# Nanobody design against a RelE/ParE family toxin

The chemical problem at this site was to cover exposed hydrocarbon on two helices while satisfying the backbone of a neighboring strand and the charges around it. The target was a type II toxin-antitoxin system RelE/ParE family toxin from Synechococcales, possibly one domain of it. All structures and binding effects described here were computed, and none were measured.

Target sequence: MTLPEVRFLPEALEELLETQRWYGMCEPALANDFAQTVASAVERIRHSPQSFPLIHGRIRRLVLSRFPYAIYFREQGAEILVIALHGRQDPRRWQRRS

Starting nanobody: QVQLQESGGGLVQPGGSLRLSCAASGLTLFLPSLSWYRQAPGKERELVATTRWGDGSTQYADSVKGRFTISRDNAKNTVSLQMNSLKPEDTAVYYCNLRFYVVDGSEDYWGQGTQVTVSS

A model of the two together, with the target as the first chain:
Amino acid sequence: MTLPEVRFLPEALEELLETQRWYGMCEPALANDFAQTVASAVERIRHSPQSFPLIHGRIRRLVLSRFPYAIYFREQGAEILVIALHGRQDPRRWQRRS
Amino acid sequence: QVQLQESGGGLVQPGGSLRLSCAASGLTLFLPSLSWYRQAPGKERELVATTRWGDGSTQYADSVKGRFTISRDNAKNTVSLQMNSLKPEDTAVYYCNLRFYVVDGSEDYWGQGTQVTVSS
Repeated sequence: MTLPEVRFLPEALEELLETQRWYGMCEPALANDFAQTVASAVERIRHSPQSFPLIHGRIRRLVLSRFPYAIYFREQGAEILVIALHGRQDPRRWQRRS
Repeated sequence: QVQLQESGGGLVQPGGSLRLSCAASGLTLFLPSLSWYRQAPGKERELVATTRWGDGSTQYADSVKGRFTISRDNAKNTVSLQMNSLKPEDTAVYYCNLRFYVVDGSEDYWGQGTQVTVSS
């Protein structure tokens, strides 16, 4: 069985890179830890996208372990589209992206 | 800011070996597609080797299969290219590439390149 490819909205990729850079300014090991956590989360999404709750329309959410961020995504055909990586921000900020 | 730095290039005799390394800062190597490209004088830049995060699959140009091995070290946030049985045809500037897939395309990050010269 072929796992879905993952694509990012440009804004979601920017959020990932900015957040990783922010943690790296604190400590390089923390940036690596954050990135590994995100990568593992993306793998969980690829394997079982429908196991994560719908929170708005077709958008699902995965809350990261050990970091105050969540990944917002939806299925799009045979692919997964990552819409946002956000912390405790207003969910309406990313809802307009979907 | 994502920054890539290649190292390990140099002059080597035919049949020799070199190990190229690409260090990334400001970004992890876990999510993007990781590739080495090369550009010989007067030629187009060509894909040499690629590896994907996730399943760890690799692909190689036919001209380097069996001689080159791409690998990554997640703890050090580096990607490497082991180059064995080098030939004069392998002479080129070698570039590290990270590719993120976005809606309707990709975003690519490139290093500055490292020169590899294979001559007797």

Numbering is sequential along each chain, with no antibody scheme applied. The binder's CDR1 lay across the helices, CDR2 sat near target E5, E43 and R46, and CDR3 paired with the strand at target F8. Each variant was built on the reference, the best design up to that point, initially the starting nanobody.

## Variant 1

For L31I + R52H + Y109T, predicted affinity was sharply down. Binder L31 had packed against target L16 and A39, R52 had formed a salt bridge with target E5, and Y109 had grazed target L17. No reliable pose emerged, but the shorter, mostly neutral histidine plausibly gave up the bridge.

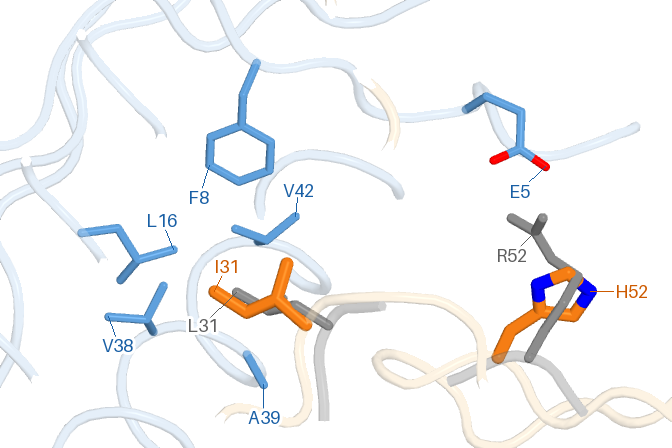
L31I and R52H near target E5, L16 and A39, with old side chains gray, new ones orange and target residues blue. Here and below, any dashes link polar atoms that lie close in one sampled model; the text goes by what most predictions agree on, which may be fewer bonds.

## Variant 2

Our model estimated that T28I + F100V diminished binding. Binder T28 had rested on target Q20 and A35, and F100 on target L13 and L17. One replacement removed a hydroxyl and the other a ring, but without a dependable pose neither could be blamed.

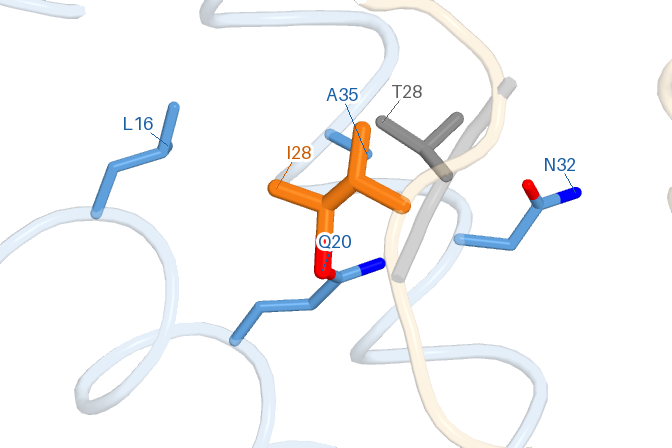
T28I with target L16, Q20, N32 and A35.

## Variant 3

Judged against the reference, R52S + F100Y + V102G was predicted to bind much more weakly. The pose was uncertain. Serine could not replace the salt bridge to target E5, tyrosine added a hydroxyl near target leucines, and glycine may have loosened the backbone that hydrogen-bonded to target R7.

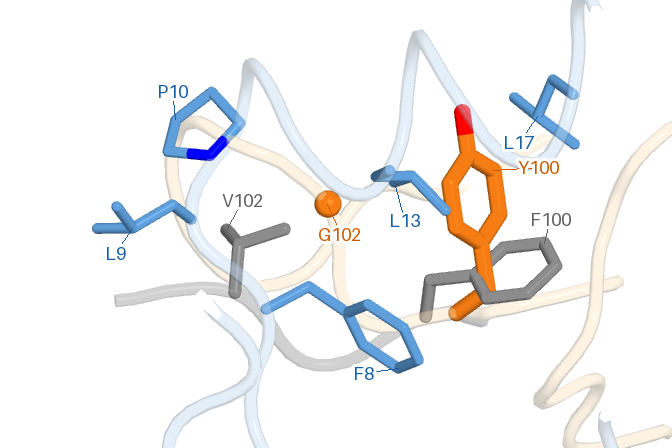
V102G and F100Y laid onto the earlier pose, with target F8, L13 and L17.

## Variant 4

V102F + V103F + G105F sent predicted affinity steeply down. All three CDR3 positions had made backbone hydrogen bonds to target R7 or F8. Three added rings may have crowded this close pairing, although the model could not place the binder convincingly.

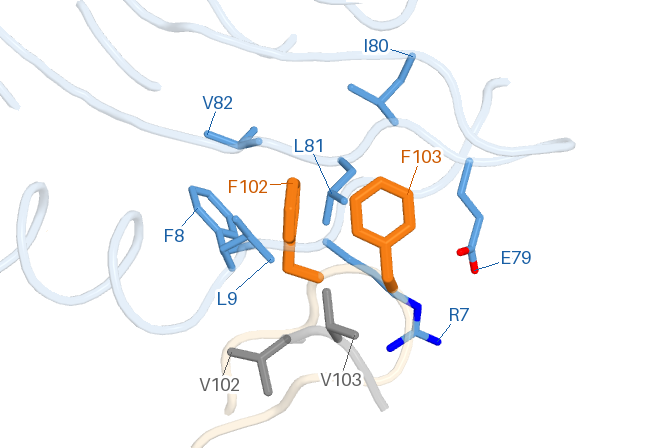
V102F and V103F laid onto the earlier pose, with target R7, F8, L9 and L81.

## Variant 5

The model estimated that G26K + L27W + F30K weakened binding. Binder G26 had lacked a stable contact, L27 had touched target L17, and F30 had covered target A35 and Q36. The pose was unresolved; tryptophan may have been too bulky for the leucine's place.

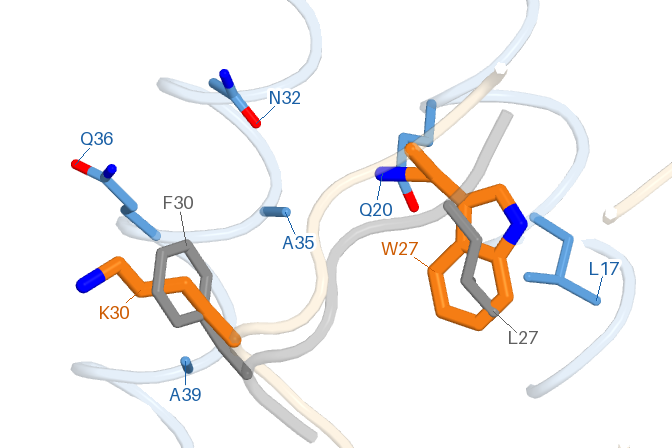
L27W and F30K with target L17, Q20, A35 and Q36.

## Variant 6

Relative to the reference, G26R + R52I + G105H conferred weaker predicted binding. No trustworthy complex was obtained. Isoleucine could not pair with target E5, and histidine added bulk where binder G105 had bonded to target R7, so either could have contributed.

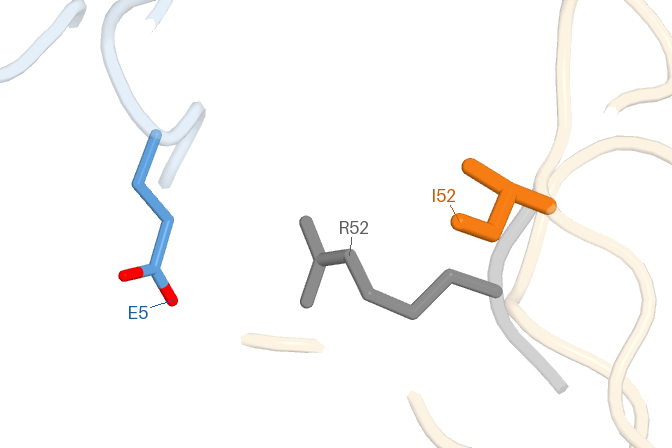
R52I with target E5.

## Variant 7

For F30N + R52H + G54W, computed affinity fell heavily, with no settled pose. Asparagine offered target A35 less nonpolar surface, histidine again removed the charge facing target E5, and tryptophan demanded room where binder G54 had skimmed target E43 and R46.

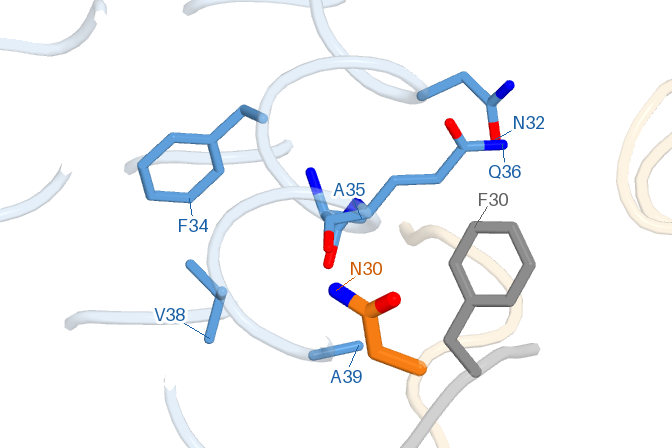
F30N laid onto the earlier pose, with target A35, Q36 and A39.

## Variant 8

Our model estimated that E107N + Y109Q reduced binding. Binder E107 had packed on target L13, while Y109 only brushed target L17. The smaller amides may have covered these leucines less well, but no firm pose confirmed it.

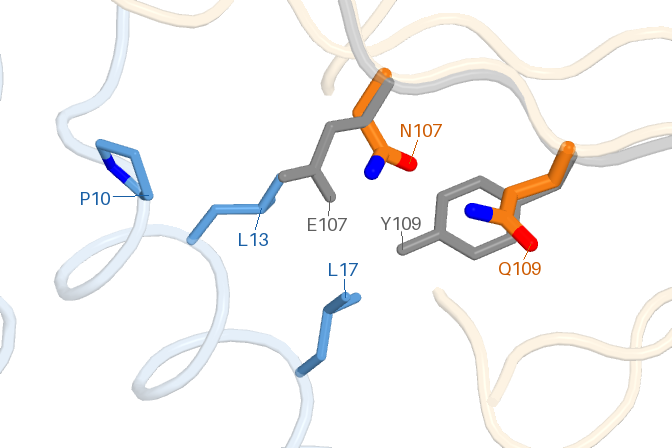
E107N and Y109Q with target P10, L13 and L17.

## Variant 9

Compared with the reference, R52L + V102T + E107R was expected to bind more weakly. Leucine removed the binder's charge opposite target E5, threonine added polarity beside the target strand, and arginine reversed a charge near target L13. The ambiguous pose left their effects unseparated.

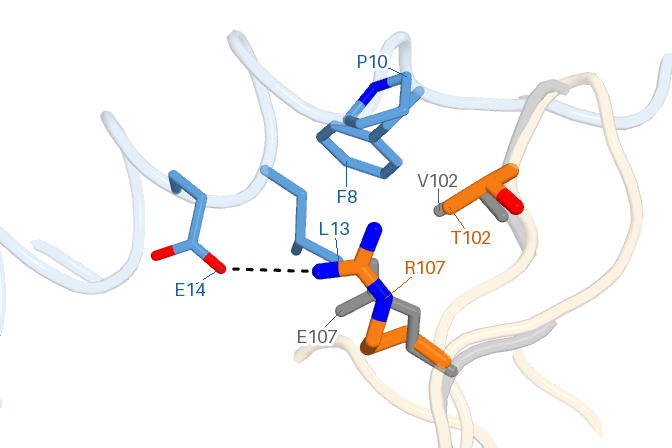
V102T and E107R with target F8, P10, L13 and E14.

## Variant 10

With L27Q + T28N + L31N, predicted affinity was down. These CDR1 positions had packed on target L16, L17, Q20, A35 and A39. Amides probably suited that largely nonpolar surface poorly, though the binder's placement was doubtful. The starting nanobody remained the reference.

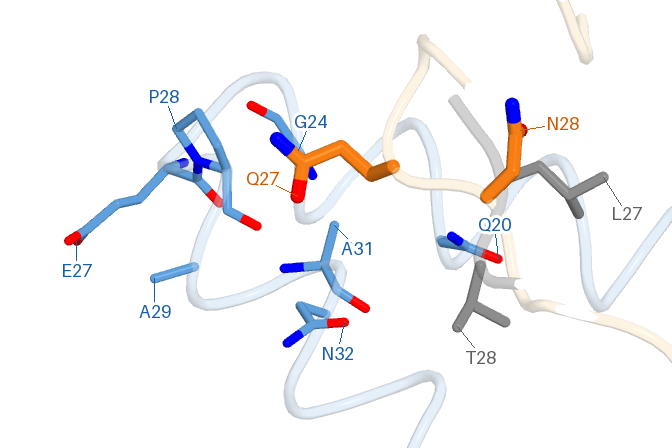
T28N and L27Q laid onto the earlier pose, with target Q20, A31 and N32.

## Variant 11

The model estimated that F30R + Y101K + V102I boosted binding, and this variant became the reference. Binder K101 kept the tyrosine's backbone pairing with target F8 and added a salt bridge to target E79, which perhaps offset its proximity to the positive target R7. I102 retained the bond to target R7 and gained packing on target F8.

In CDR1, R30 lay on target Q36 and A39, where phenylalanine had touched A35 and Q36. Binder W53 also reached target R46. No replacement could be credited individually.

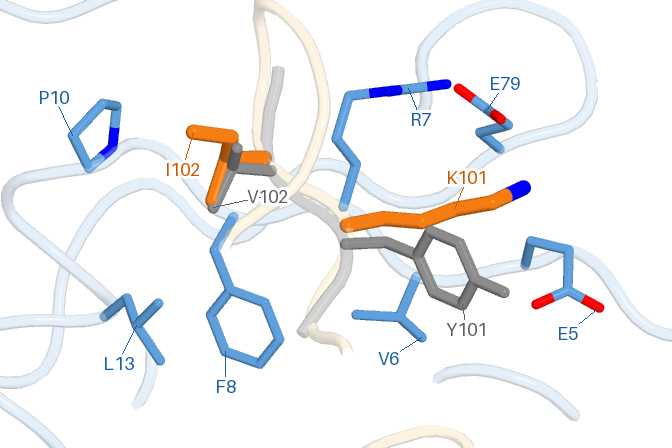
Y101K and V102I with target E5, R7, F8 and E79.

## Variant 12

Judged against that reference, T28I + V103E + E107R conferred improved predicted binding, and all three were carried forward. Binder I28 extended its packing to target A31 and N32. E103 preserved the contacts with target F8 and L9, while R107 stayed on target L13 and formed a salt bridge with target E14, plausibly a better charge match than glutamate.

Binder R30 gained a hydrogen bond to target Q36, K101 took over target E5 from R52, and I102 lost its packing on target F8. T28I and E107R had each appeared in weaker variants, so their companions evidently mattered.

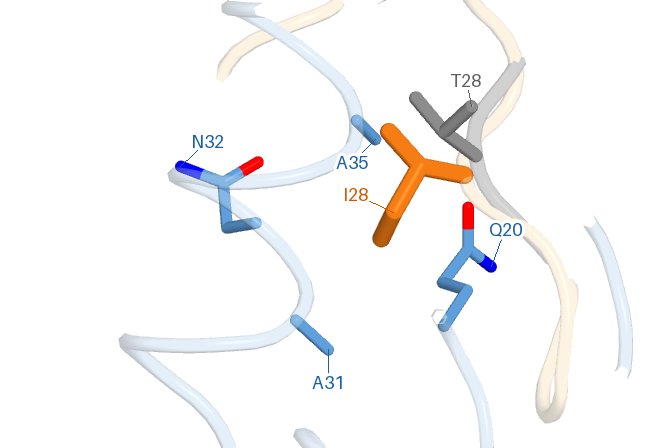
T28I with target Q20, A31, N32 and A35.

## Variant 13

For R30F + I102T + E103V, predicted affinity dropped. Binder R30 had hydrogen-bonded to target N32 and Q36, whereas phenylalanine barely reached Q36. T102 and V103 kept their backbone bonds, and valine added contact with target L81. Binder R52 recovered target E5, but G105 lost its bond to target R7. The lost hydrogen bonds may have outweighed the gains.

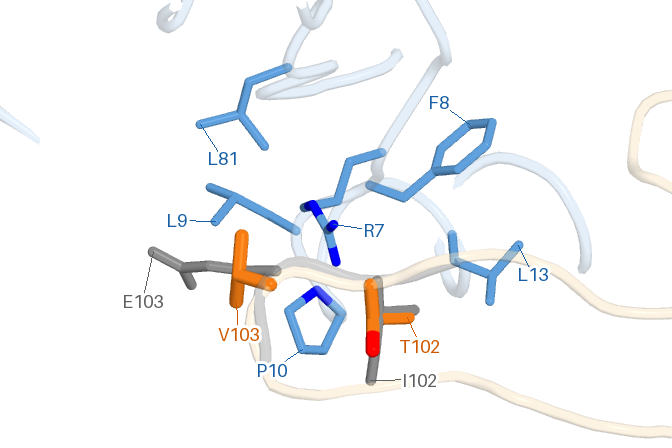
E103V and I102T with target R7, F8, L9 and L81.

## Variant 14

Our model estimated that L27M + G105Y greatly diminished binding, and it found no credible pose. Methionine was a mild substitute for the leucine on target L17. Tyrosine seemed the likelier problem, putting a ring where glycine had approached target R7.

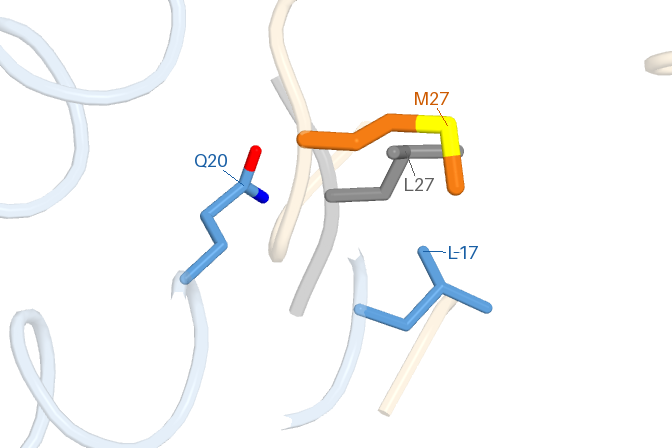
L27M laid onto the earlier pose, with target L17 and Q20.

## Variant 15

Against the reference, L31F + F100R + K101S conferred far weaker predicted binding. Binder L31 had nestled among target L16, V38, A39 and V42, where a ring might not fit. Arginine brought charge to target F8 and L13, and serine gave up the salt bridge to target E5. No clear pose distinguished these explanations.

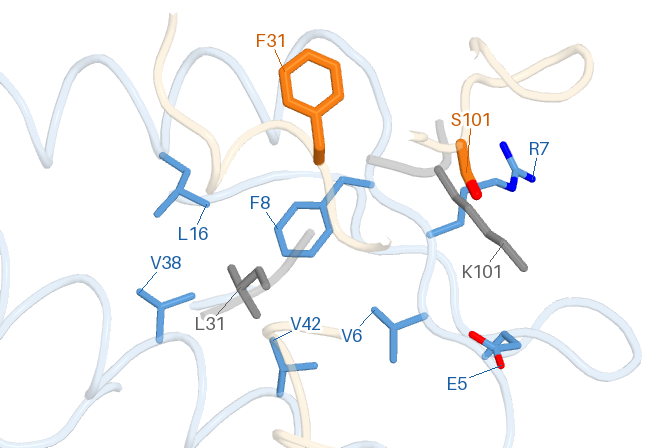
K101S and L31F with target E5, L16, V38 and V42.

## Variant 16

R30F + E103V + R107E lowered computed affinity. Binder F30 packed on target A35 and A39 without arginine's hydrogen bonds, V103 kept the strand contacts, and E107 stayed on target L13 but lost the bridge to target E14. Again, binder R52 regained target E5 while G105 released target R7. These reversions suggested that the polar contacts were collectively useful.

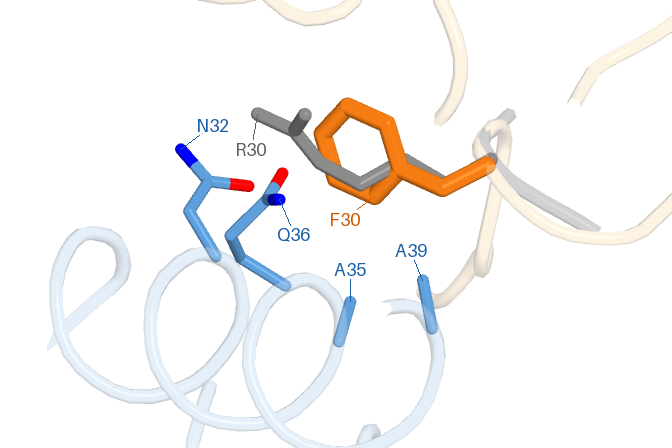
R30F with target N32, A35, Q36 and A39.

## Variant 17

The model estimated that P32A + F100V greatly boosted binding, making this variant the reference. Binder V100 touched target F8 and L13 as phenylalanine had, and neither residue at binder position 32 made a lasting contact.

CDR1, however, rearranged. Binder S25 and the L27 backbone gained hydrogen bonds to target Q20, and L27 reached target L16. Binder I28 lost its packing on target Q20 and A35, and R30 its bond to target N32. Removing proline may have freed the loop to settle differently, but F100V, part of the weaker variant 2, could also have helped in this setting.

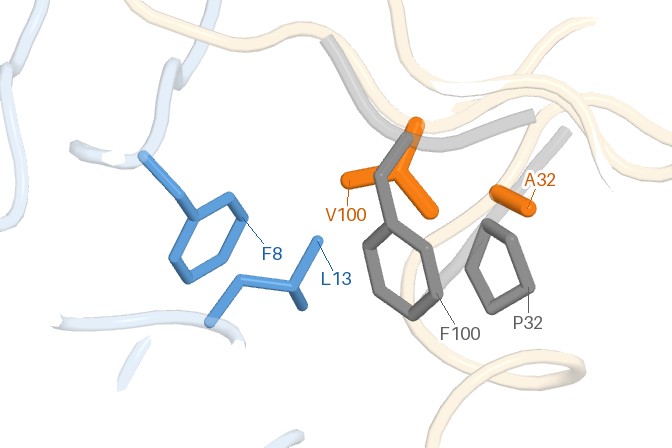
F100V and P32A with target F8 and L13.

## Variant 18

Judged against the reference, G26N + R30I + L31G was predicted to bind far more weakly. Binder N26 touched target R21, I30 lay on target F8, V38 and V42 instead of A35 and A39, and glycine abandoned leucine's contact with target F8. Binder I28 gained target L16 and Q20, but L27 lost target L16 and L17, and S25 its hydrogen bond. The loop had apparently slipped into a poorer fit.

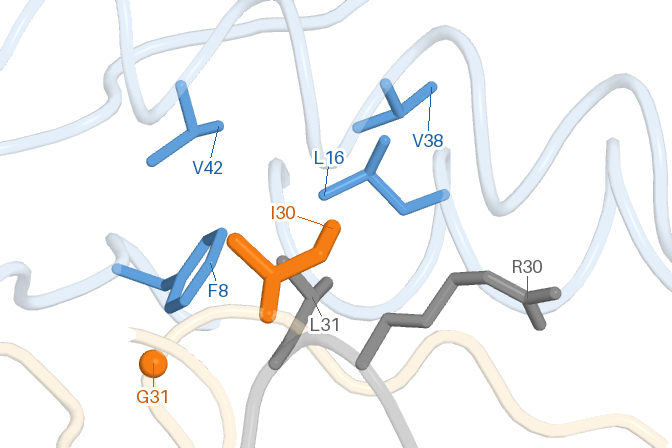
R30I and L31G with target F8, L16, V38 and V42, the old binder laid onto the new pose.

## Variant 19

For L27Y + I102Q + R107M, predicted affinity was markedly down, with no dependable pose. Binder L27 had fitted among target L16, L17, A35 and V38, a space perhaps too tight for tyrosine. Glutamine added polarity beside the target strand, and methionine removed the charge near target L13.

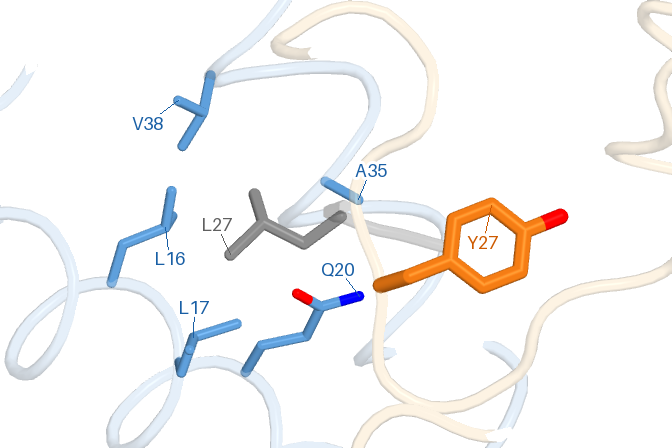
L27Y with target L16, L17, Q20, A35 and V38.

## The resulting design

Variant 17 was the best overall, with a confidently modelled interface and much stronger predicted binding than the start. It carried T28I + F30R + P32A + F100V + Y101K + V102I + V103E + E107R.

Final nanobody: QVQLQESGGGLVQPGGSLRLSCAASGLILRLASLSWYRQAPGKERELVATTRWGDGSTQYADSVKGRFTISRDNAKNTVSLQMNSLKPEDTAVYYCNLRVKIEDGSRDYWGQGTQVTVSS

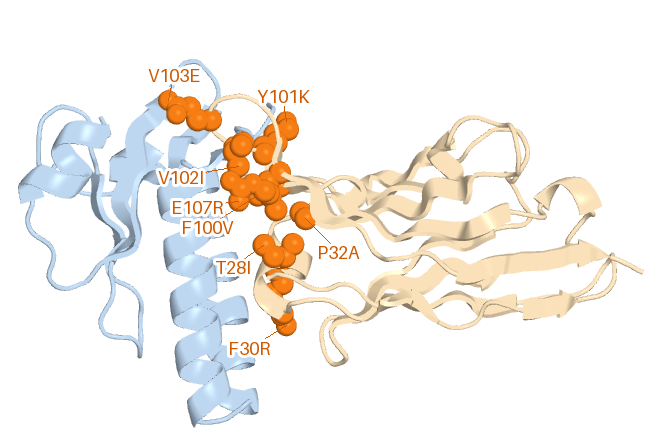
The final complex, with the target pale blue, the binder pale orange and side chains differing from the start as orange spheres.

## What this target wants

The predictions favored aliphatic packing on the target's nonpolar surface: binder L27 against target L16, L17, A35 and V38, binder I28 on target L17, binder L31 on target F8, and binder V100 on target F8 and L13. Binder W53 covered target V6, V42 and R46. Alanine at binder position 32, paired with V100, accompanied hydrogen bonds from CDR1 and S25 to target Q20.

They also favored preserving the CDR3 backbone bonds from K101, I102, E103 and G105 to target R7 and F8, with a branched nonpolar residue at 102 and glycine at 105. Positive binder residues at 52 and 101 suited target E5. Arginines at 30 and 107 were retained, though their polar contacts were absent from the final pose.

The predictions argued against crowding the strand with rings, removing binder R52, or disturbing binder L27 and L31. Because every variant combined replacements, these preferences remained inferences about combinations.